The target is a DNA alkylation repair protein from Gemmatimonadota.

Target sequence: MSPFVQARQLNPEAGSHPVSGDPREVRAALRADERSRREFPYYEARYGARGARFGASDGAWIATLAEHGQEGVDRQVLWLGEVLSCRGMPRWLLEHHLELLHDELVEALPERREGYAKLLGAAGLLRSQRHARLGEDDFLALARGFEDEVGPEWSRRLRGMGGILVAAVVDEKLGIDRAVPVLREWAADPSRFPPTWIAAVGRTLHAARARVGVTPPGEAGPTRPGFPR

Starting minibinder sequence: MSDKTLEELLGELEEVGLEGVDFDEVVEKLAEIAGEIDDEDEEAQQAWWDLFLNIAMFEIKFEVLKEAGDEEAIKELDKEFRKFVEDVLAQ

Predicted complex (target, then binder):
Amino acid sequence: MSPFVQARQLNPEAGSHPVSGDPREVRAALRADERSRREFPYYEARYGARGARFGASDGAWIATLAEHGQEGVDRQVLWLGEVLSCRGMPRWLLEHHLELLHDELVEALPERREGYAKLLGAAGLLRSQRHARLGEDDFLALARGFEDEVGPEWSRRLRGMGGILVAAVVDEKLGIDRAVPVLREWAADPSRFPPTWIAAVGRTLHAARARVGVTPPGEAGPTRPGFPR
Amino acid sequence: MSDKTLEELLGELEEVGLEGVDFDEVVEKLAEIAGEIDDEDEEAQQAWWDLFLNIAMFEIKFEVLKEAGDEEAIKELDKEFRKFVEDVLAQ
Repeated sequence: MSPFVQARQLNPEAGSHPVSGDPREVRAALRADERSRREFPYYEARYGARGARFGASDGAWIATLAEHGQEGVDRQVLWLGEVLSCRGMPRWLLEHHLELLHDELVEALPERREGYAKLLGAAGLLRSQRHARLGEDDFLALARGFEDEVGPEWSRRLRGMGGILVAAVVDEKLGIDRAVPVLREWAADPSRFPPTWIAAVGRTLHAARARVGVTPPGEAGPTRPGFPR
Repeated sequence: MSDKTLEELLGELEEVGLEGVDFDEVVEKLAEIAGEIDDEDEEAQQAWWDLFLNIAMFEIKFEVLKEAGDEEAIKELDKEFRKFVEDVLAQ
């Protein structure tokens, strides 16, 4: 079996770009995807079961990055983060996913742990860029503010949604112009959510924008050749 | 054990069922079988991946249900698993 396979062999809706053909890495990607989807019910609520197949093929692609130097891994992760953020998945979700994927890959192939550690380095880069725009205490306080507004039932049902909203504003400040509009299209949809939820979304986005405006922008968003969308 | 055919492996999975499977051993045996597939035989490679991905998903579902302690859901998953293996063997 080839060490690489086409992404469409793991996910029929994906393209033909190469991803890991190592069954142990693919199994680790499936485990990490399941853990991310359990941590953030948003994934299932917005993208359904279809999204799980992209989690597998994207995870298998990320696993191939372990053979590159840290700078190369960082560039590819920044590119993926922008693509996902433009589709409604802010880079904060990728921070968490990279950590889960790292843990599953190291468990599955401990002899490759040095290469996989670069995924943690890339997660750290995403985190440092977010913290340069909005410190962690402010991030969590804004996220909790949303959760308090919508109440315990909604906060349990869509756990992490406050953080997702705040993270989209951070991505916008980092130059990802589509991050907030594409998230708001779903999160503020009156066919899905009551007026009180929609008002809380608006107030949270407004409050986050006011707060990120006090941090000087330092880094452009990623620019990358050629990875298929 | 290392010379098992795919048919022999699947027969063992059907016999022991979901709770008796050693998934680490199964992944290893499937990887050995994959090494025997012609790199240019795209149809055989895809069938292998379809099998592997389904087995990995059964493993993950089982682990989640075990953590939850949901014995009735485990019984239902086991029926699905045995049906899946039976269907693959019938091909």

All structures and changes in binding described here are the predictions of a computational model, and none was observed experimentally.

The first candidate, E59R, was strongly disfavored by the calculation. In the binder's third helix, E59 had formed salt bridges with the target's R27 and R31, and with arginine there the model could not place the binder reliably. A positive charge facing two arginines probably turned attraction into repulsion.

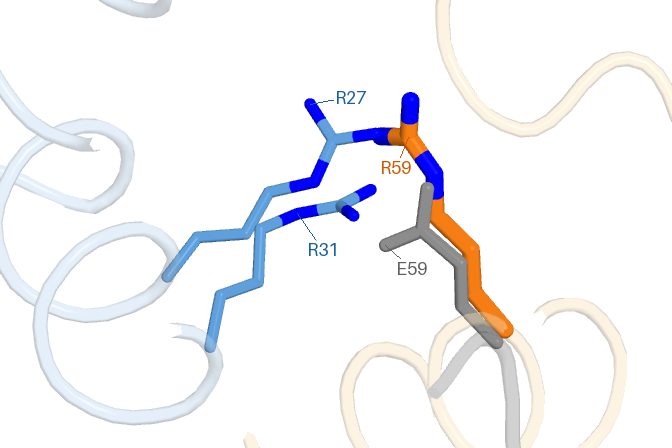
E59R laid onto the earlier design's pose near target R27 and R31, with the old side chain gray, the new one orange and target residues blue. The close-ups each come from a single predicted structure, whose polar contacts are dashed; the discussion ignores those that don't recur across predictions.

W48Y/I60L, also in the third helix, was disfavored relative to the starting design. Tyrosine still lay against the target's M1 and P23, and leucine against its L30, R31 and E34, while the second helix made some new contacts. The contacts offered no clear explanation, and neither mutation could be blamed individually.

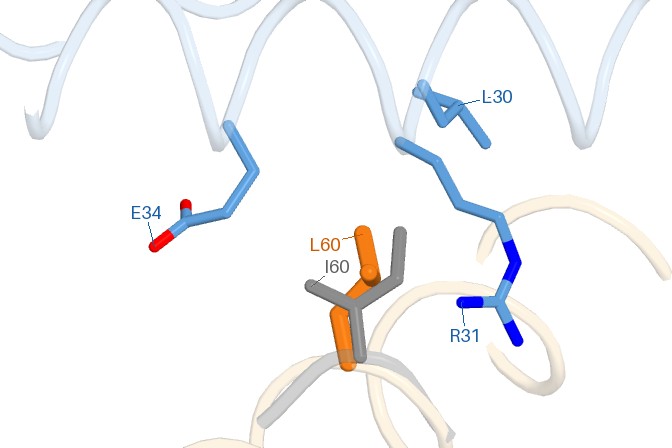
I60L beside target L30, R31 and E34.

The calculation strongly disfavored E59I. Isoleucine made no lasting contact with the target, the binder shifted, and the salt bridge from its E67 to target R38 was also lost. Since an uncharged residue fared badly too, the glutamate's pairing with the arginines appeared to be important in itself.

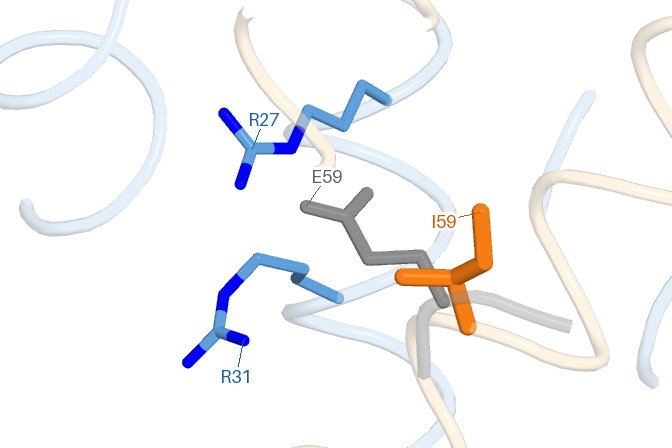
E59I near target R27 and R31.

V64R was favored and became the running best. Valine, late in the third helix, had merely rested against the target's E34. Arginine formed a salt bridge with that glutamate and also reached target R38. The new charge pair presumably outweighed the cost of bringing two arginines close together.

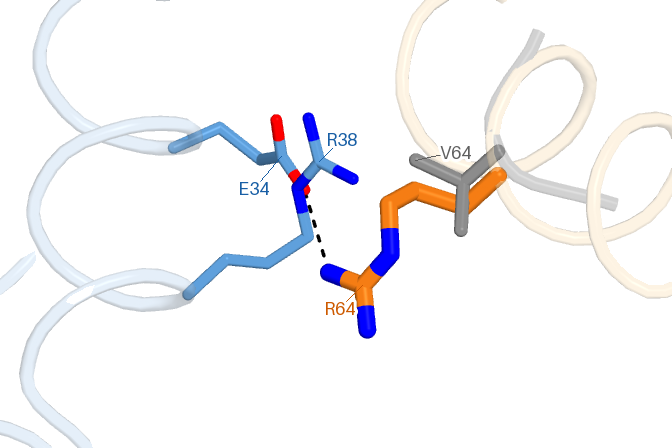
V64R with target E34 and R38.

Tested on this new background, F52M was disfavored. The phenylalanine in the third helix had covered the target's P23, V26 and R27, whereas methionine reached only P23. A flexible chain seemed a poor substitute for a broad ring on this largely nonpolar patch.

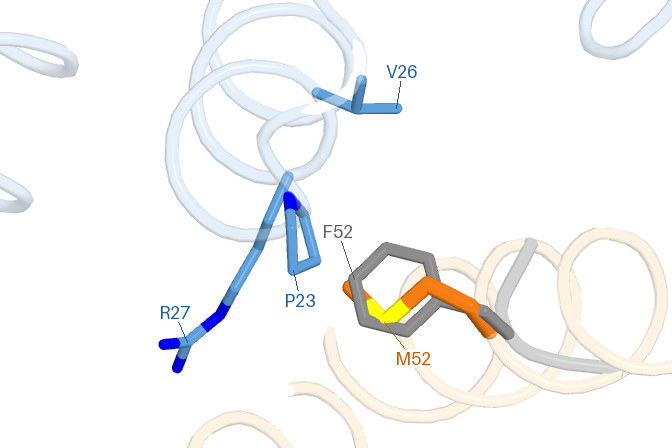
F52M beside target P23, V26 and R27.

E63L left the prediction essentially unchanged and was not kept. The binder gave up a salt bridge to target R31, which the leucine only grazed. This bridge was evidently dispensable, perhaps because the binder's E59 also paired with R31.

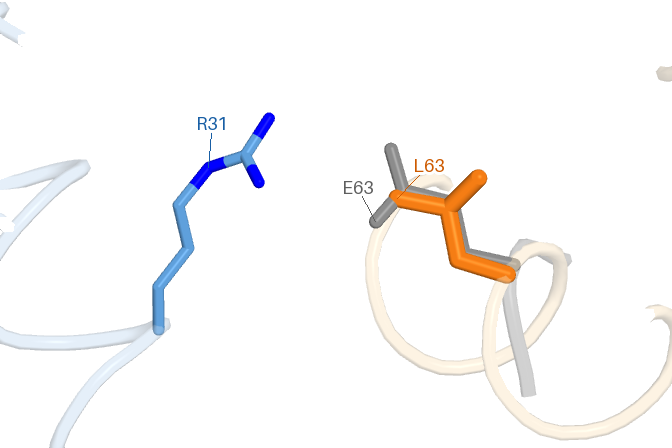
E63L near target R31.

The calculation was likewise indifferent to D39Q, and the running best stood. Both side chains, in a binder loop, only brushed the target's M1 and S2, so there was little interaction to lose.

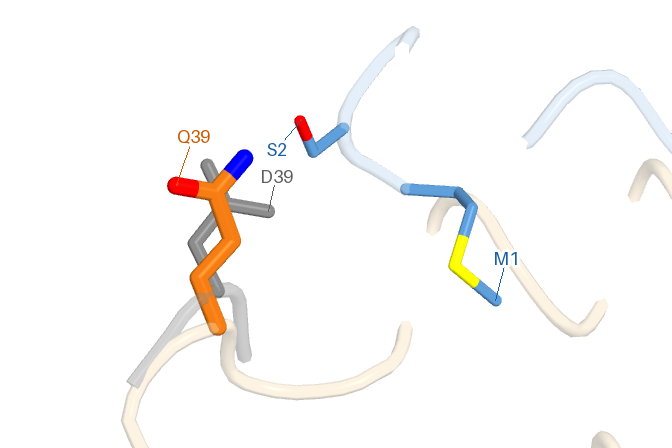
D39Q near target M1 and S2.

F52L was heavily disfavored. Like methionine, leucine retained target P23 but lost V26 and R27, and new contacts from the binder's V27 and L53 did not compensate. Hydrophobicity alone appeared insufficient at a position where the aromatic ring had spanned several residues.

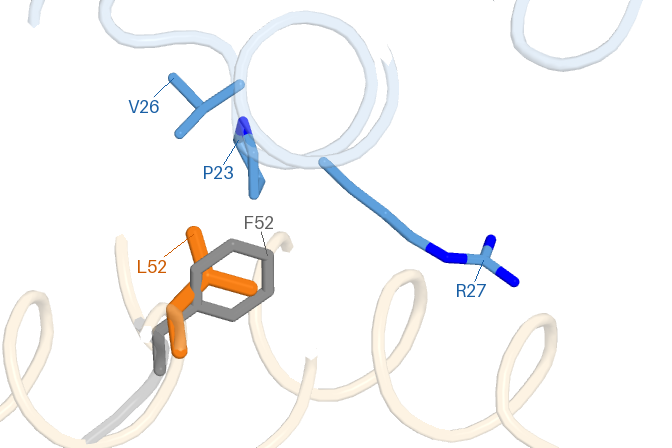
F52L beside target P23, V26 and R27.

M57Q was favored by the calculation and joined V64R in the running best. This third-helix residue made only marginal contact with target L30, whether as methionine or as the more polar glutamine, so the contacts did not account for the gain.

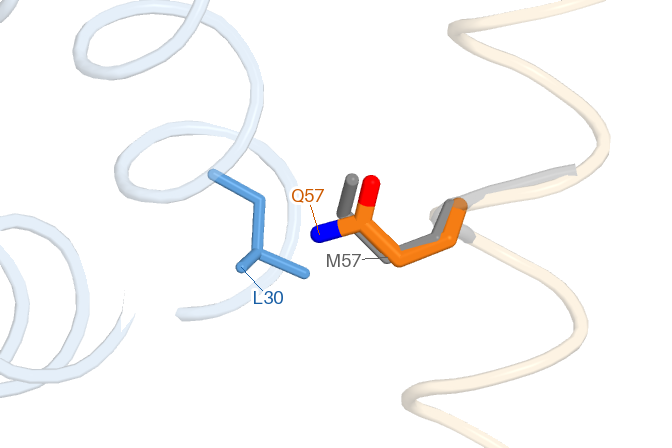
M57Q near target L30.

The pair E59F/R64S was strongly disfavored. Phenylalanine lost the salt bridges to target R27 and R31 and found no stable contact in their place. Serine traded the salt bridge to target E34 for hydrogen bonds to E34 and R38, and the binder's E67 regained its bridge to R38. The result agreed with the earlier replacements of E59, although the two mutations' effects could not be separated.

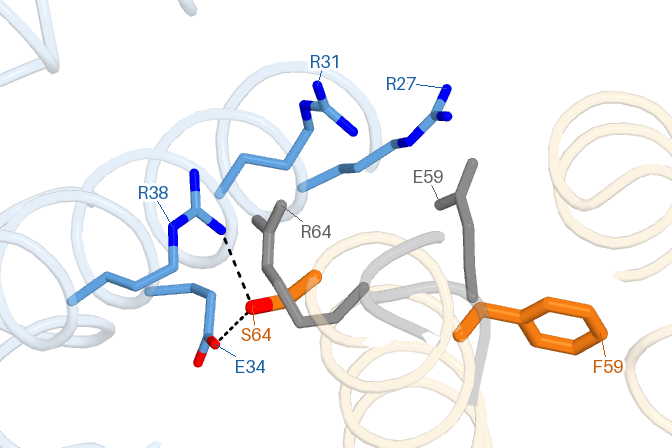
R64S and E59F with target R27, R31, E34 and R38.

With F52I/I60G, the candidate was again strongly disfavored, and no dependable binding arrangement emerged. The mutations removed both the ring over target P23 and V26 and the side chain lying against target L30, R31 and E34. Glycine also tends to destabilize helices, so lost packing and a weakened third helix may both have contributed.

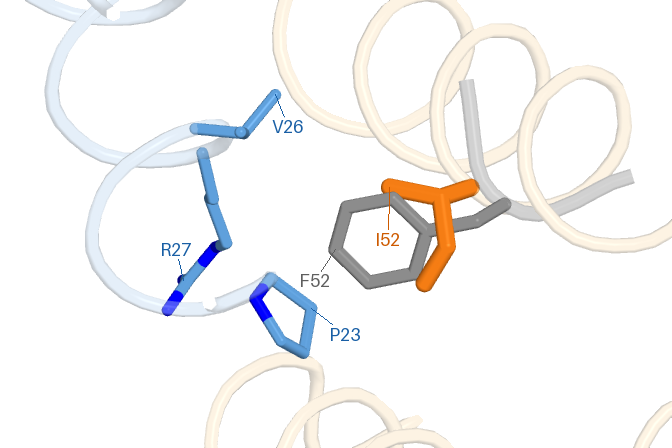
F52I near target P23, V26 and R27.

E15D/A34K was neither favored nor disfavored, and was set aside. Position 15, in the binder's first helix, had no persistent target contact with either acid. In the second helix, alanine had lain against target M1, while lysine just skimmed G21 and P23. Both positions seemed peripheral.

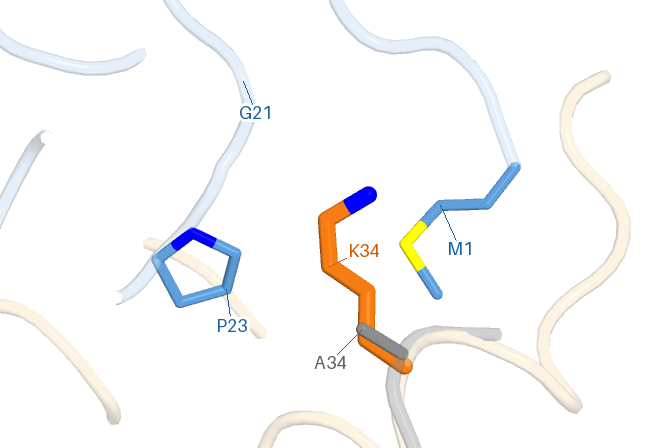
A34K near target M1, G21 and P23.

The calculation came out strongly against W48V. Tryptophan had rested on the target's P23, but valine made no consistent contact, apparently being too short. The binder's V27 and W49 picked up contacts with that proline without making good the loss.

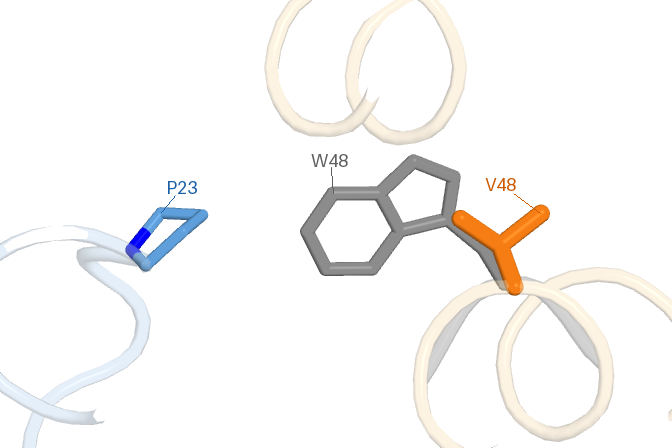
W48V near target P23.

W49N, at the next position in the third helix, was also heavily disfavored. The tryptophan had spanned the target's V5, L10, G21 and V26, whereas asparagine met P3 and F4 instead. The binder's Q46 also lost its hydrogen bond to the backbone of target Q9. A small polar residue probably could not fill this hydrophobic site or hold its neighbors in place.

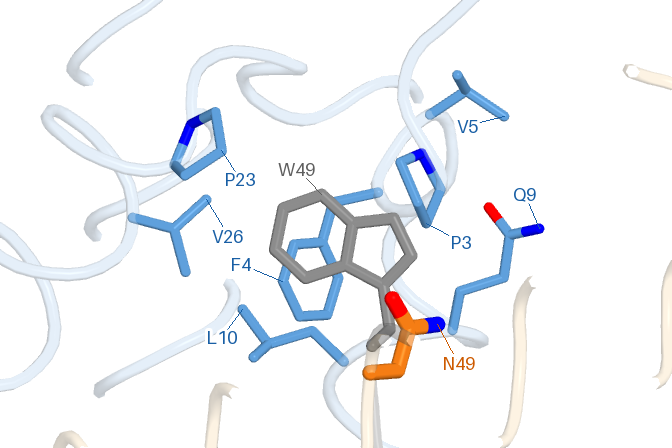
W49N with target P3, F4, V5, Q9, L10, P23 and V26.

L30F/W48F was favored, and both mutations entered the running best. In the binder's second helix, L30 had made no sustained target contact, but phenylalanine reached target P23, which F48 continued to touch. The binder's V27 gained contacts with target P23 and R24, and its E28 formed a salt bridge with R24. Aromatic faces stack well against proline, and enclosing it from two helices plausibly helped, though neither mutation was tested alone.

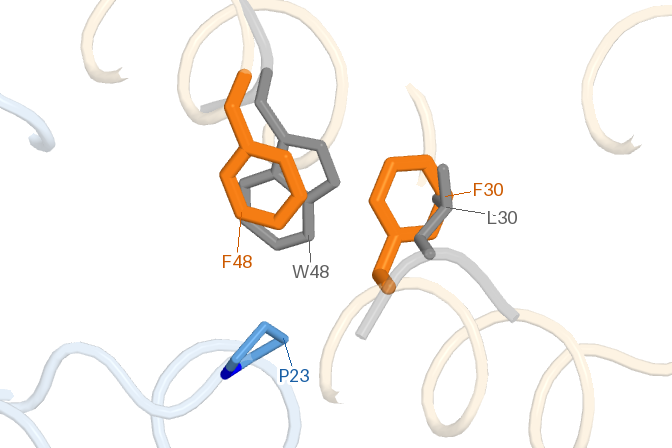
W48F and L30F around target P23.

A34R/Q46K registered as neutral in the calculation and was not carried forward. Arginine exchanged alanine's contact with target P23 for hydrogen bonds to the backbone of target S2, F4 and G21. Lysine, however, lost glutamine's hydrogen bond to the backbone of target Q9, and the binder's F30 came away from P23. Gains and losses may have cancelled.

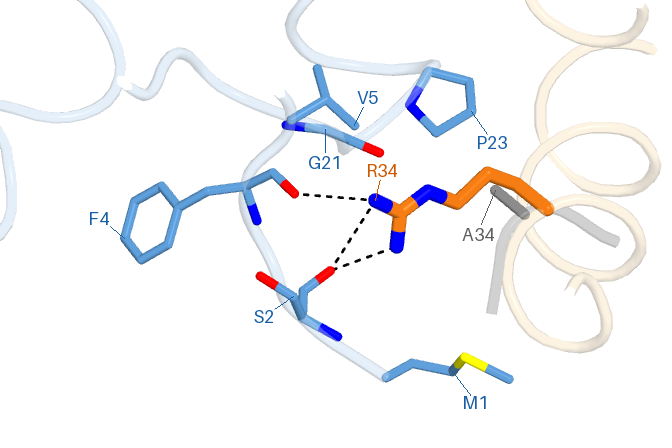
A34R with target M1, S2, F4, V5, G21 and P23.

F48H was disfavored. Histidine only glanced against target P23, and the binder's E28 and A31 lost their contacts with target R24. The smaller, more polar ring seemed less able to seat the proline and keep the second helix close to the target.

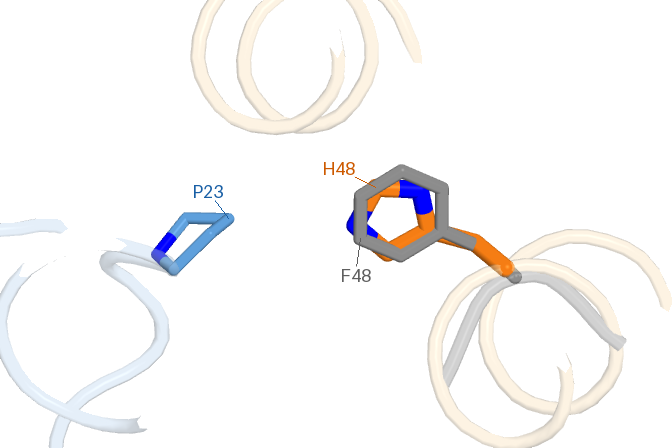
F48H near target P23.

D24P made no appreciable difference to the calculation, leaving the running best in place. Aspartate, near the start of the binder's second helix, had formed a salt bridge with target R27, which proline scarcely reached. The binder's E59 may have been partner enough for that arginine, and proline is often tolerated in a helix's first turn.

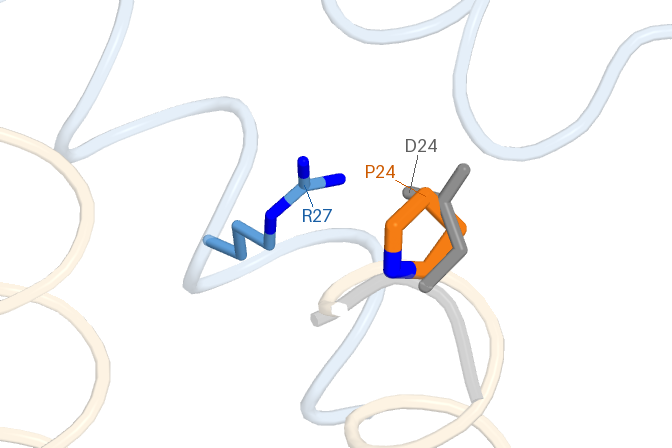
D24P near target R27.

The best design overall was therefore the one carrying L30F/W48F/M57Q/V64R. It was strongly favored over the starting design, and its interface was predicted with confidence.

Final sequence: MSDKTLEELLGELEEVGLEGVDFDEVVEKFAEIAGEIDDEDEEAQQAFWDLFLNIAQFEIKFERLKEAGDEEAIKELDKEFRKFVEDVLAQ

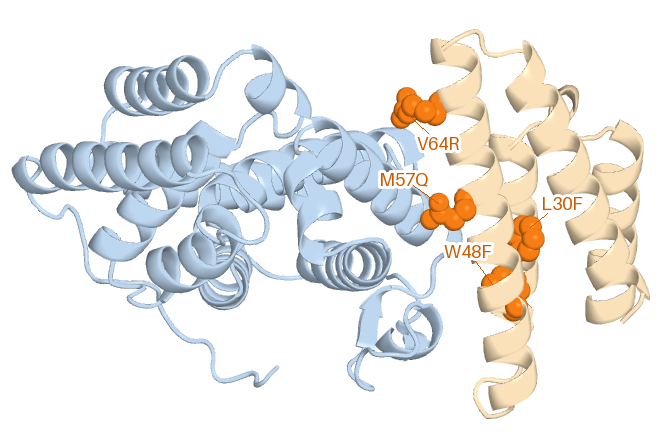
The final complex, with the target pale blue, the binder pale orange and the side chains that differ from the start as orange spheres.

Taken together, the predictions favored a binder that covered the target's nonpolar surface with large aromatic side chains. Binder W49 lay across target V5, L10, G21, P23 and V26, and binder F52 over P23 and V26. Phenylalanines at binder positions 30 and 48, favored as a pair, closed around the same proline. Smaller, more flexible or more polar replacements fared worse: methionine or leucine at 52, asparagine at 49, and valine or histidine at 48. Isoleucine at 60 was best left alone, although it was only ever replaced alongside another mutation.

On the charged part of the target, the predictions favored glutamate at binder position 59, facing R27 and R31, and arginine at position 64, facing E34. A positive or hydrophobic residue at 59 was to be avoided. Salt bridges were not equally valuable, since those from binder D24 and E63 could each be removed with little predicted effect. Glutamine was preferred to methionine at binder position 57 for reasons the contacts did not reveal, while the mutations tried at positions 15, 34, 39 and 46 brought no net predicted gain.